User: The target is a response regulator from Fretibacterium.

Target sequence: MPRNVFIIDDADFMIDMIRMILEDADYRVVGASTDSVIALSQLRELAVAPKPTAVDIVIVDLHMPKLDGFETVRRLREIFPTAKVLLVTANSSLPVALKARELKIDGFVVKPFEPEVLVEQIARLA

Starting minibinder: MKTEEELENEFLEEYGLDPDNYVVVVLPPSDDYVEFLIYKREGDDWVLVDTTTLEIDPDFEERLR

The two are predicted to dock like this:
Amino acid sequence: MPRNVFIIDDADFMIDMIRMILEDADYRVVGASTDSVIALSQLRELAVAPKPTAVDIVIVDLHMPKLDGFETVRRLREIFPTAKVLLVTANSSLPVALKARELKIDGFVVKPFEPEVLVEQIARLA
Amino acid sequence: MKTEEELENEFLEEYGLDPDNYVVVVLPPSDDYVEFLIYKREGDDWVLVDTTTLEIDPDFEERLR
Repeated sequence: MPRNVFIIDDADFMIDMIRMILEDADYRVVGASTDSVIALSQLRELAVAPKPTAVDIVIVDLHMPKLDGFETVRRLREIFPTAKVLLVTANSSLPVALKARELKIDGFVVKPFEPEVLVEQIARLA
Repeated sequence: MKTEEELENEFLEEYGLDPDNYVVVVLPPSDDYVEFLIYKREGDDWVLVDTTTLEIDPDFEERLR
């Protein structure tokens, strides 16, 4: 059962809240970053270390100042091709959903969300 | 396995949703579940009005054919 999660969201409070929710549900948060470029560097380090850390699920926010969330997803899959991607975003517009389908995003959670919705979505991806 | 478009159309038919006023987007199925995003027409825009996750079992595809 996948248990390792990496969090990418530009708000520290959101990362902290998601971390608490996931750790209470027995998921391991193996990394987090508010910067998508730094997140990709950290993911690469996890993958190439002498004892690599698996990343099973990546939570990604679309609203990112440097690199949009969809481009972040494309690049993280070059690093972890089998990782499941959960999109957690305030942008629920139809064009976003169609792009998520095109990029084969595995789950979609709209901000604001109840903690149980996040846990249910993560569990379905596992 | 059915395509996303086939699943979307079958969801519209099964739940009696008028395709002139509703669009359904299917996210890629997991082994056990499929998620549907349901959009309703509001003027010139489409608004997300519901999400539904259905468990995949042998009867699932037959109910949506």

Advisor: All structures and binding outcomes here are computer predictions, not measurements.

User: The binder's Y33, on its second strand, rests against the target's R124. What does Y33->R do?

Advisor: Predicted affinity is essentially unchanged, so the starting design remains the reference. The arginine still lies against R124 and adds a hydrogen bond to its backbone. Bringing two positive charges together may offset that bond.

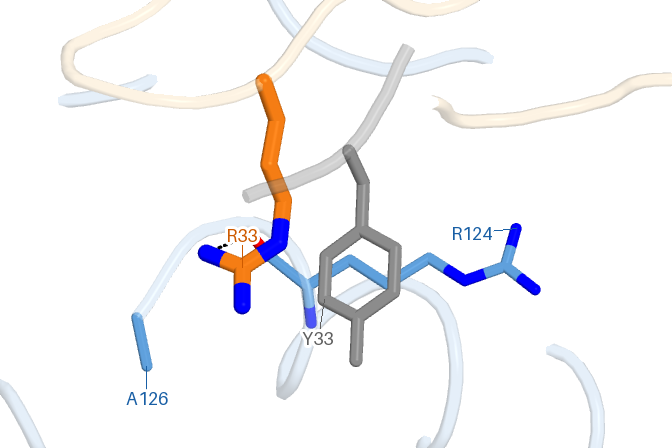
Y33->R beside R124 and A126, with the old side chain gray, the new one orange and target residues blue. Here and below, any dashes link polar atoms that lie close in one sampled model; the discussion ignores those that don't recur across predictions.

User: Y39, on the same strand, hydrogen-bonds to the backbone of the target's S92 and S93 and touches S93, L94 and A97. What about Y39->F?

Advisor: It is predicted to be harmless, but no better, and is not kept. Both hydrogen bonds go with the hydroxyl, while the ring keeps its contacts. The ring therefore seems to do most of the work.

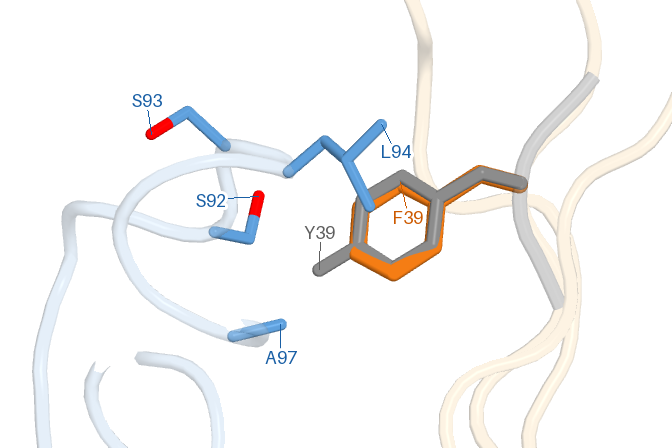
Y39->F with the target's S92, S93, L94 and A97.

User: P29, on the first strand, has no lasting contact with the target. How does P29->N fare?

Advisor: This is a predicted gain, and the mutant becomes the reference. N29 hydrogen-bonds through its backbone to the target's K84, bonds to the backbone of D106 and touches L125. Elsewhere, the binder's L27 gains the target's A100 and R101, and E35 bonds to the backbone of F108, while P28 eases away from K104 and I105. Replacing a rigid proline with a small polar residue probably lets the strand settle more closely.

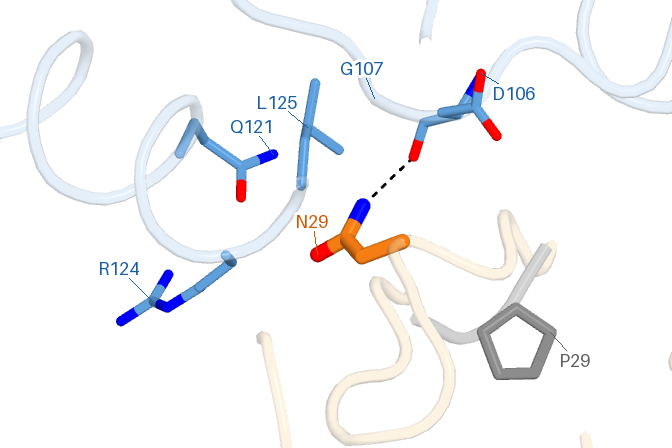
P29->N near the target's D106, G107, Q121, R124 and L125, with the old binder overlaid on the new pose.

User: E35, on the second strand, now hydrogen-bonds to the target's Q121 and the backbone of F108. And E35->Q?

Advisor: Predicted affinity increases, and Q35 joins the reference. It keeps both bonds and also nestles against F108, while the binder's T53 gains a bond to Q121. A neutral amide is likely easier to bury beside an aromatic ring than a charged carboxylate.

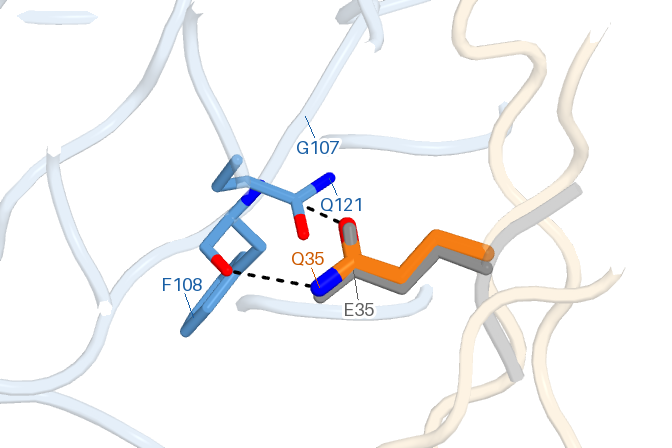
E35->Q with the target's G107, F108 and Q121.

User: In this reference, Y39 still bonds to the backbone of the target's S92 and S93 and meets L94 and A97. What does Y39->F do here?

Advisor: Again there is no real change in predicted binding, and tyrosine stays. Phenylalanine gives up the bonds but covers S93, L94 and A97, so the hydroxyl looks dispensable in this background too.

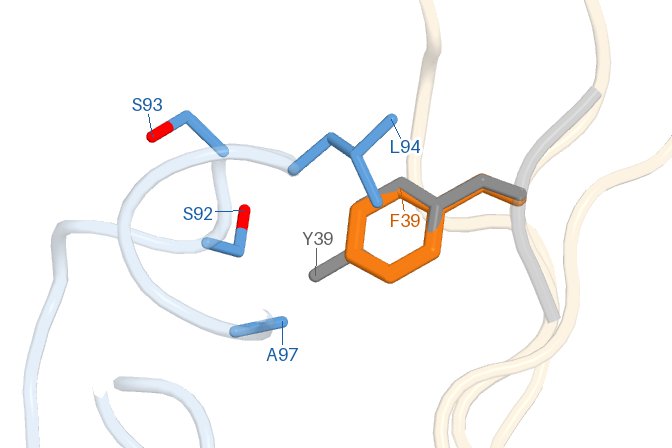
Y39->F beside the target's S92, S93, L94 and A97.

User: E8, on the first helix, lies against the target's R101 and forms a salt bridge with it. P28 grazes I105 and D106, and Y33 touches R124. What about E8->D + P28->A + Y33->H?

Advisor: The combination is expected to reduce affinity and is set aside. D8 keeps the salt bridge but loses the close packing, A28 only brushes D106, and H33 still meets R124. The binder's L27 also loses the target's A100, and S30 loses L125. Smaller side chains may loosen the fit, though no single edit can be blamed.

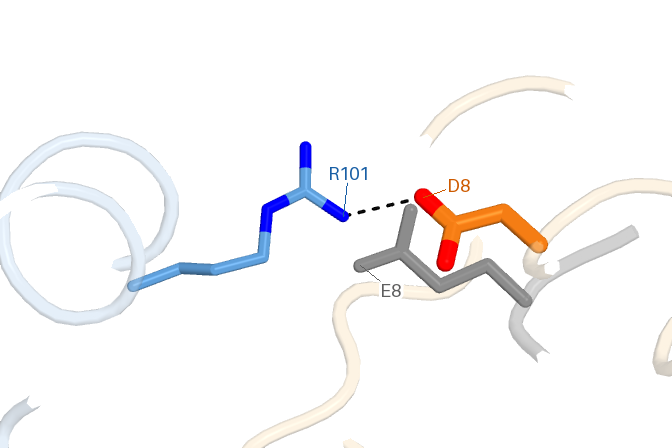
E8->D with the target's R101.

User: On the first strand, V25 sits against the target's A97, L98 and R101, P28 skims I105 and D106, and N29 bonds to K84 and D106. How about V25->K + P28->V + N29->Y?

Advisor: A large predicted loss leaves the reference as it is. The binder cannot be placed reliably, so no new contacts can be read. Lysine brings positive charge to a largely nonpolar patch beside R101, and tyrosine is much bulkier than asparagine. Either could contribute.

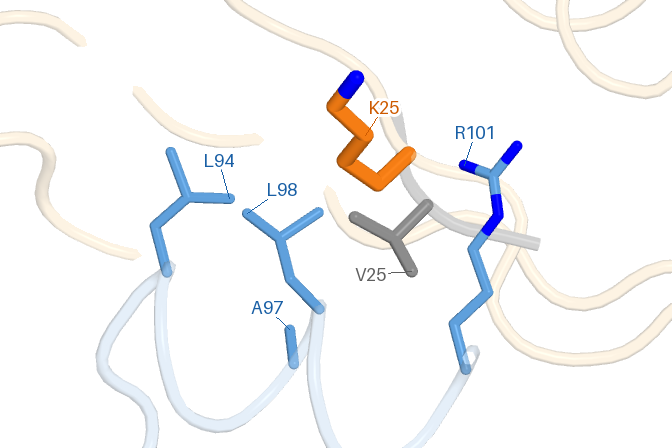
V25->K with the target's L94, A97, L98 and R101.

User: Back at Y39, with its two bonds and its contacts with the target's S93, L94 and A97, what does Y39->W do?

Advisor: Tryptophan is predicted to impair binding and is dropped. It touches the same residues and bonds to the backbone of S92 alone, while the binder's Q35 loses its packing against the target's F108. Since phenylalanine does without both bonds, the likelier cause is that the larger ring shifts the strand.

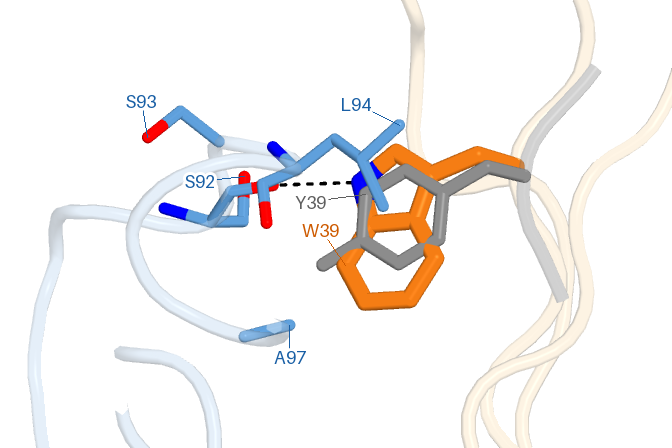
Y39->W with the target's S92, S93, L94 and A97.

User: E8 pairs with the target's R101, the first-strand L27 contacts A100, R101, G107 and F108, and N29 bonds to K84 and D106. What comes of E8->Q + L27->R + N29->F?

Advisor: Predicted affinity decreases sharply, and the mutant is discarded. Its placement on the target is too uncertain to describe. Losing a salt bridge, putting a charge in a nonpolar site and enlarging position 29 are all plausible causes that this mutant cannot separate.

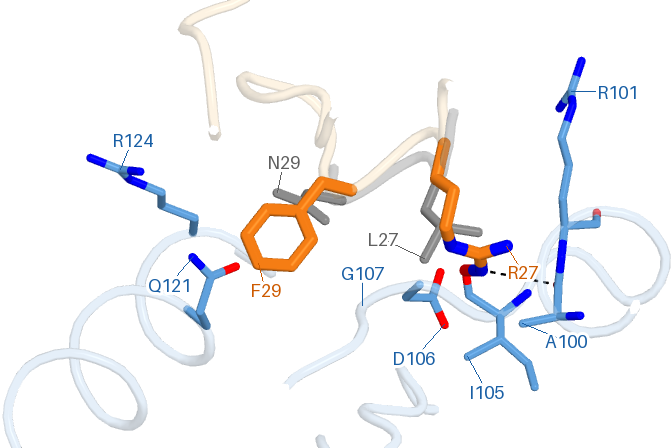
L27->R and N29->F with the target's A100, R101, I105, D106, G107, Q121 and R124.

User: V23, on the first strand, touches the target's L94. And V23->A?

Advisor: The edit is predicted to be neutral, so valine stays. Alanine hardly reaches L94, but the binder's Y39 and W46 also cover that leucine, which may make this contact expendable.

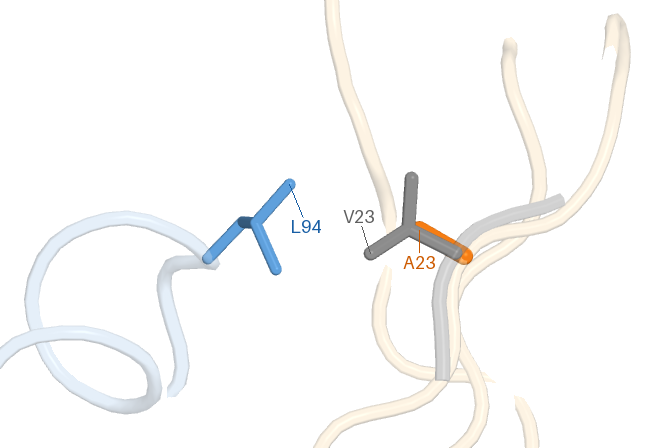
V23->A with the target's L94.

User: P28 has only glancing contact with the target's I105 and D106. What does P28->L do?

Advisor: It is expected to enhance affinity, and L28 enters the reference. Leucine merely brushes D106, so the contacts do not explain the gain. Removing proline might let the strand take a better shape.

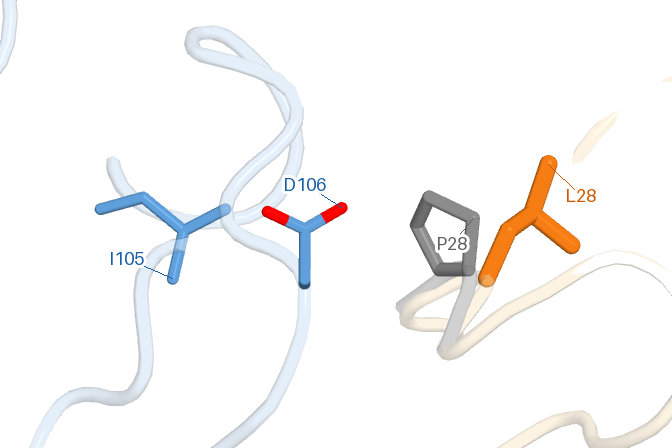
P28->L with the target's I105 and D106.

User: E4, on the first helix, touches the target's R101 and forms a salt bridge with K104. L28 grazes D106, and L48, on the third strand, rests on S92. What about E4->W + L28->N + L48->D?

Advisor: Together they are predicted to be harmful, and none is kept. W4 meets R101 without the K104 bridge, N28 still grazes D106, and D48 hydrogen-bonds to S92. The binder's E8 loses its packing against R101, and Y39 its bond to S93. Trading two leucines for polar residues may be costly, but their share is unknown.

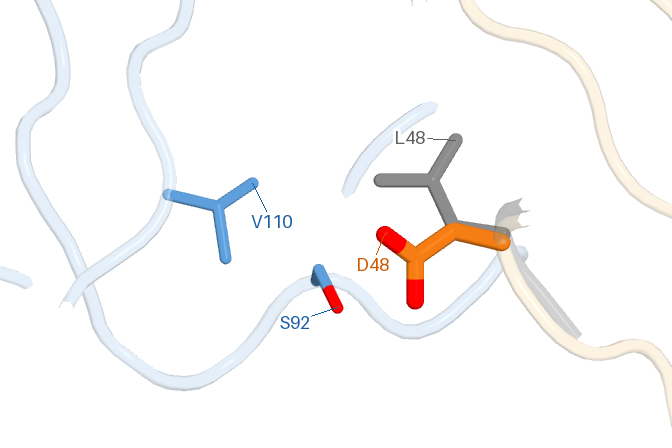
L48->D with the target's S92 and V110.

User: W46, on the third strand, leans on the target's L94. How does W46->Y fare?

Advisor: Predicted binding holds steady, and the reference keeps tryptophan. Tyrosine covers L94 too, and the binder's T53 picks up a bond to the target's R124. Either aromatic ring seems sufficient here.

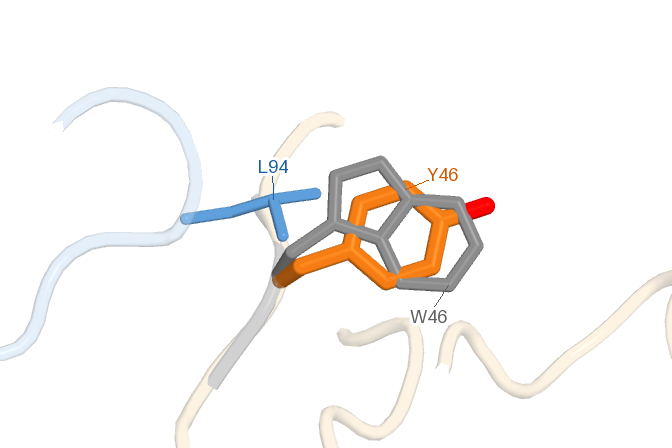
W46->Y with the target's L94.

User: N29 bonds to the target's K84 and D106 and touches L125. The loop residue D31 has no stable contact, and Q35 engages F108 and Q121. What about N29->Q + D31->G + Q35->E?

Advisor: The result is a predicted loss, so the reference stands. Q29 keeps D106 and L125 but swaps the K84 bond for one to Q121. G31 makes no stable contact, and E35 keeps F108 but loses Q121. The binder's S30 rearranges its bonding to the target's R124 and reaches the backbone of A126. Restoring the charge at 35 reverses an earlier predicted gain and may contribute, though the other edits could too.

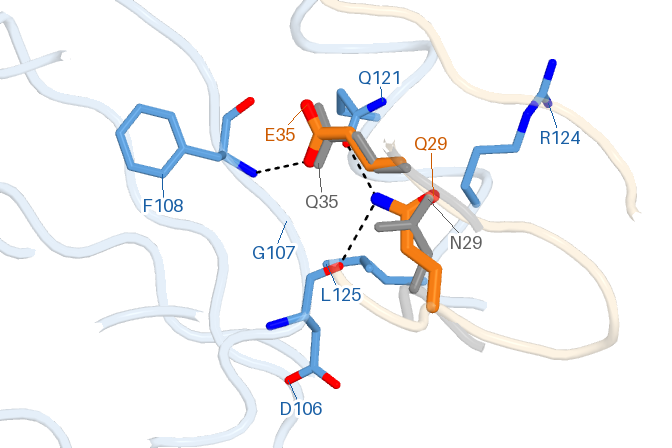
N29->Q and Q35->E with the target's D106, G107, F108, Q121, R124 and L125.

User: Starting from those same N29 contacts, what does N29->F do by itself?

Advisor: Predicted affinity falls steeply, and asparagine stays. F29 retains the backbone bond to the target's K84 and presses against D106, G107, Q121 and L125, but the bond to D106 is gone. The neighboring binder residue S30 loses its hold on R124 and L125. A bulky ring apparently cannot replace a small hydrogen-bonding group here. That could also account for much of the loss in both earlier mutants with an aromatic at 29.

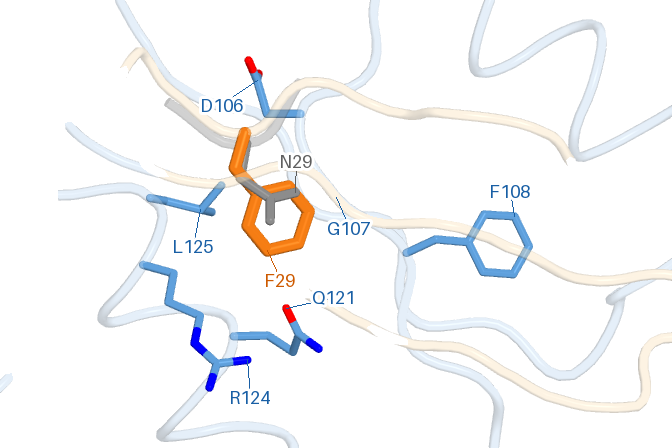
N29->F with the target's D106, G107, F108, Q121, R124 and L125.

User: N9, on the first helix, makes no persistent target contact. And N9->D?

Advisor: It leaves predicted affinity about level and is not adopted. Aspartate also stays clear of the target, so its charge presumably has nothing to pair with.

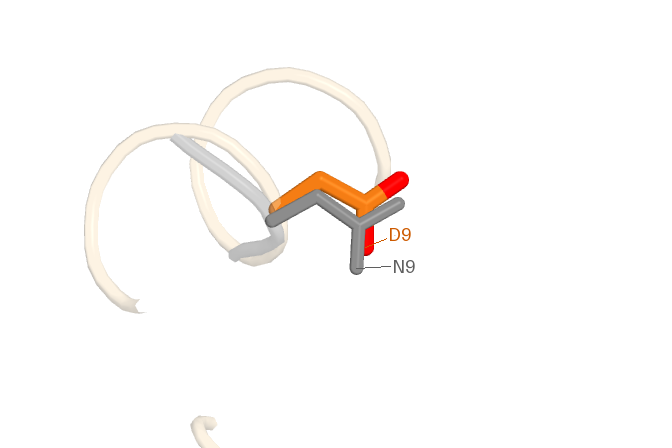
N9->D, with no target residue close enough to draw.

User: E4 touches the target's R101 and bridges to K104, the first-strand V26 skims R101, and L48 rests on S92. What does E4->V + V26->A + L48->M do?

Advisor: The trio is predicted to improve binding and becomes the reference. V4 keeps the R101 contact without the salt bridge, A26 still skims R101, and M48 reaches V110 as well as S92. The binder's N29, L37 and Y39 gain packing against the target's R124, A97 and S92, respectively, while S30 loses L125. Methionine's longer nonpolar reach may help, but the credit belongs to the set.

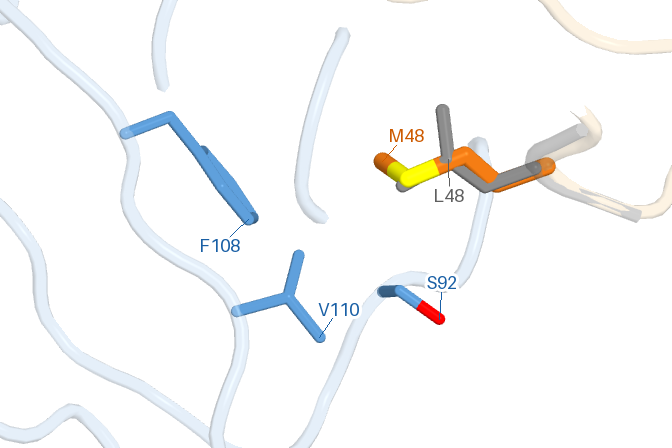
L48->M with the target's S92, F108 and V110.

User: L7, on the first helix, has no steady contact with the target. What about L7->I?

Advisor: No appreciable change in affinity is predicted, and leucine stays. Isoleucine is chemically similar and likewise does not engage the target.

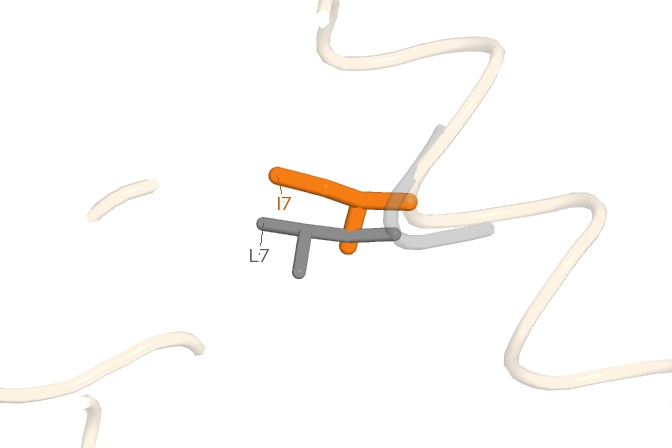
L7->I, with no target residue near enough to show.

User: Which design is best overall, and what does this target want?

Advisor: The best carries E4->V + V26->A + P28->L + P29->N + E35->Q + L48->M. Its predicted binding is far better than the starting design's, and its modelled interface is confident.

Final sequence: MKTVEELENEFLEEYGLDPDNYVVVALLNSDDYVQFLIYKREGDDWVMVDTTTLEIDPDFEERLR

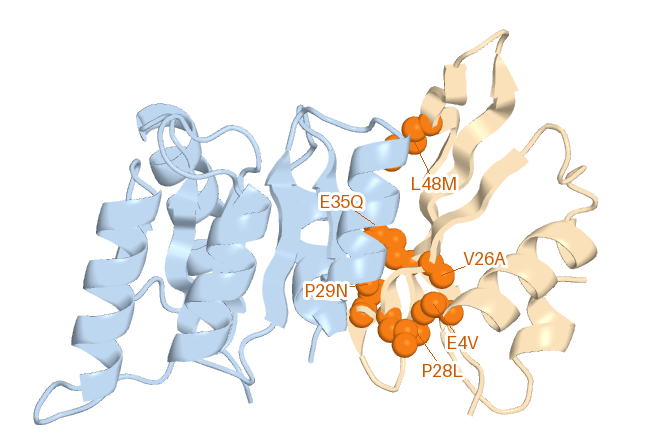
The whole final complex, with the target pale blue, the binder pale orange and side chains that differ from the start as orange spheres.

The predictions favor a binder whose strands lay nonpolar side chains across the target's L94, A97, L98, A100, F108 and V110. The binder's V25, L27, L37 and M48 supply much of that surface, alongside a single aromatic ring at 39 and either tryptophan or tyrosine at 46. Position 23 tolerates a smaller residue.

The clearest polar preferences are asparagine at binder position 29, bonding to the target's K84 and D106, and neutral glutamine at 35, against F108. S30, Y33 and T53 hold the region around the target's R124. E8 pairs with R101, whereas the salt bridge to K104 appears dispensable.

The predictions argue against proline at 28 or 29, a bulky aromatic at 29, glutamate at 35 and tryptophan at 39. Charged residues at 25, 27 and 48 also look unfavorable, though they appear only alongside other edits.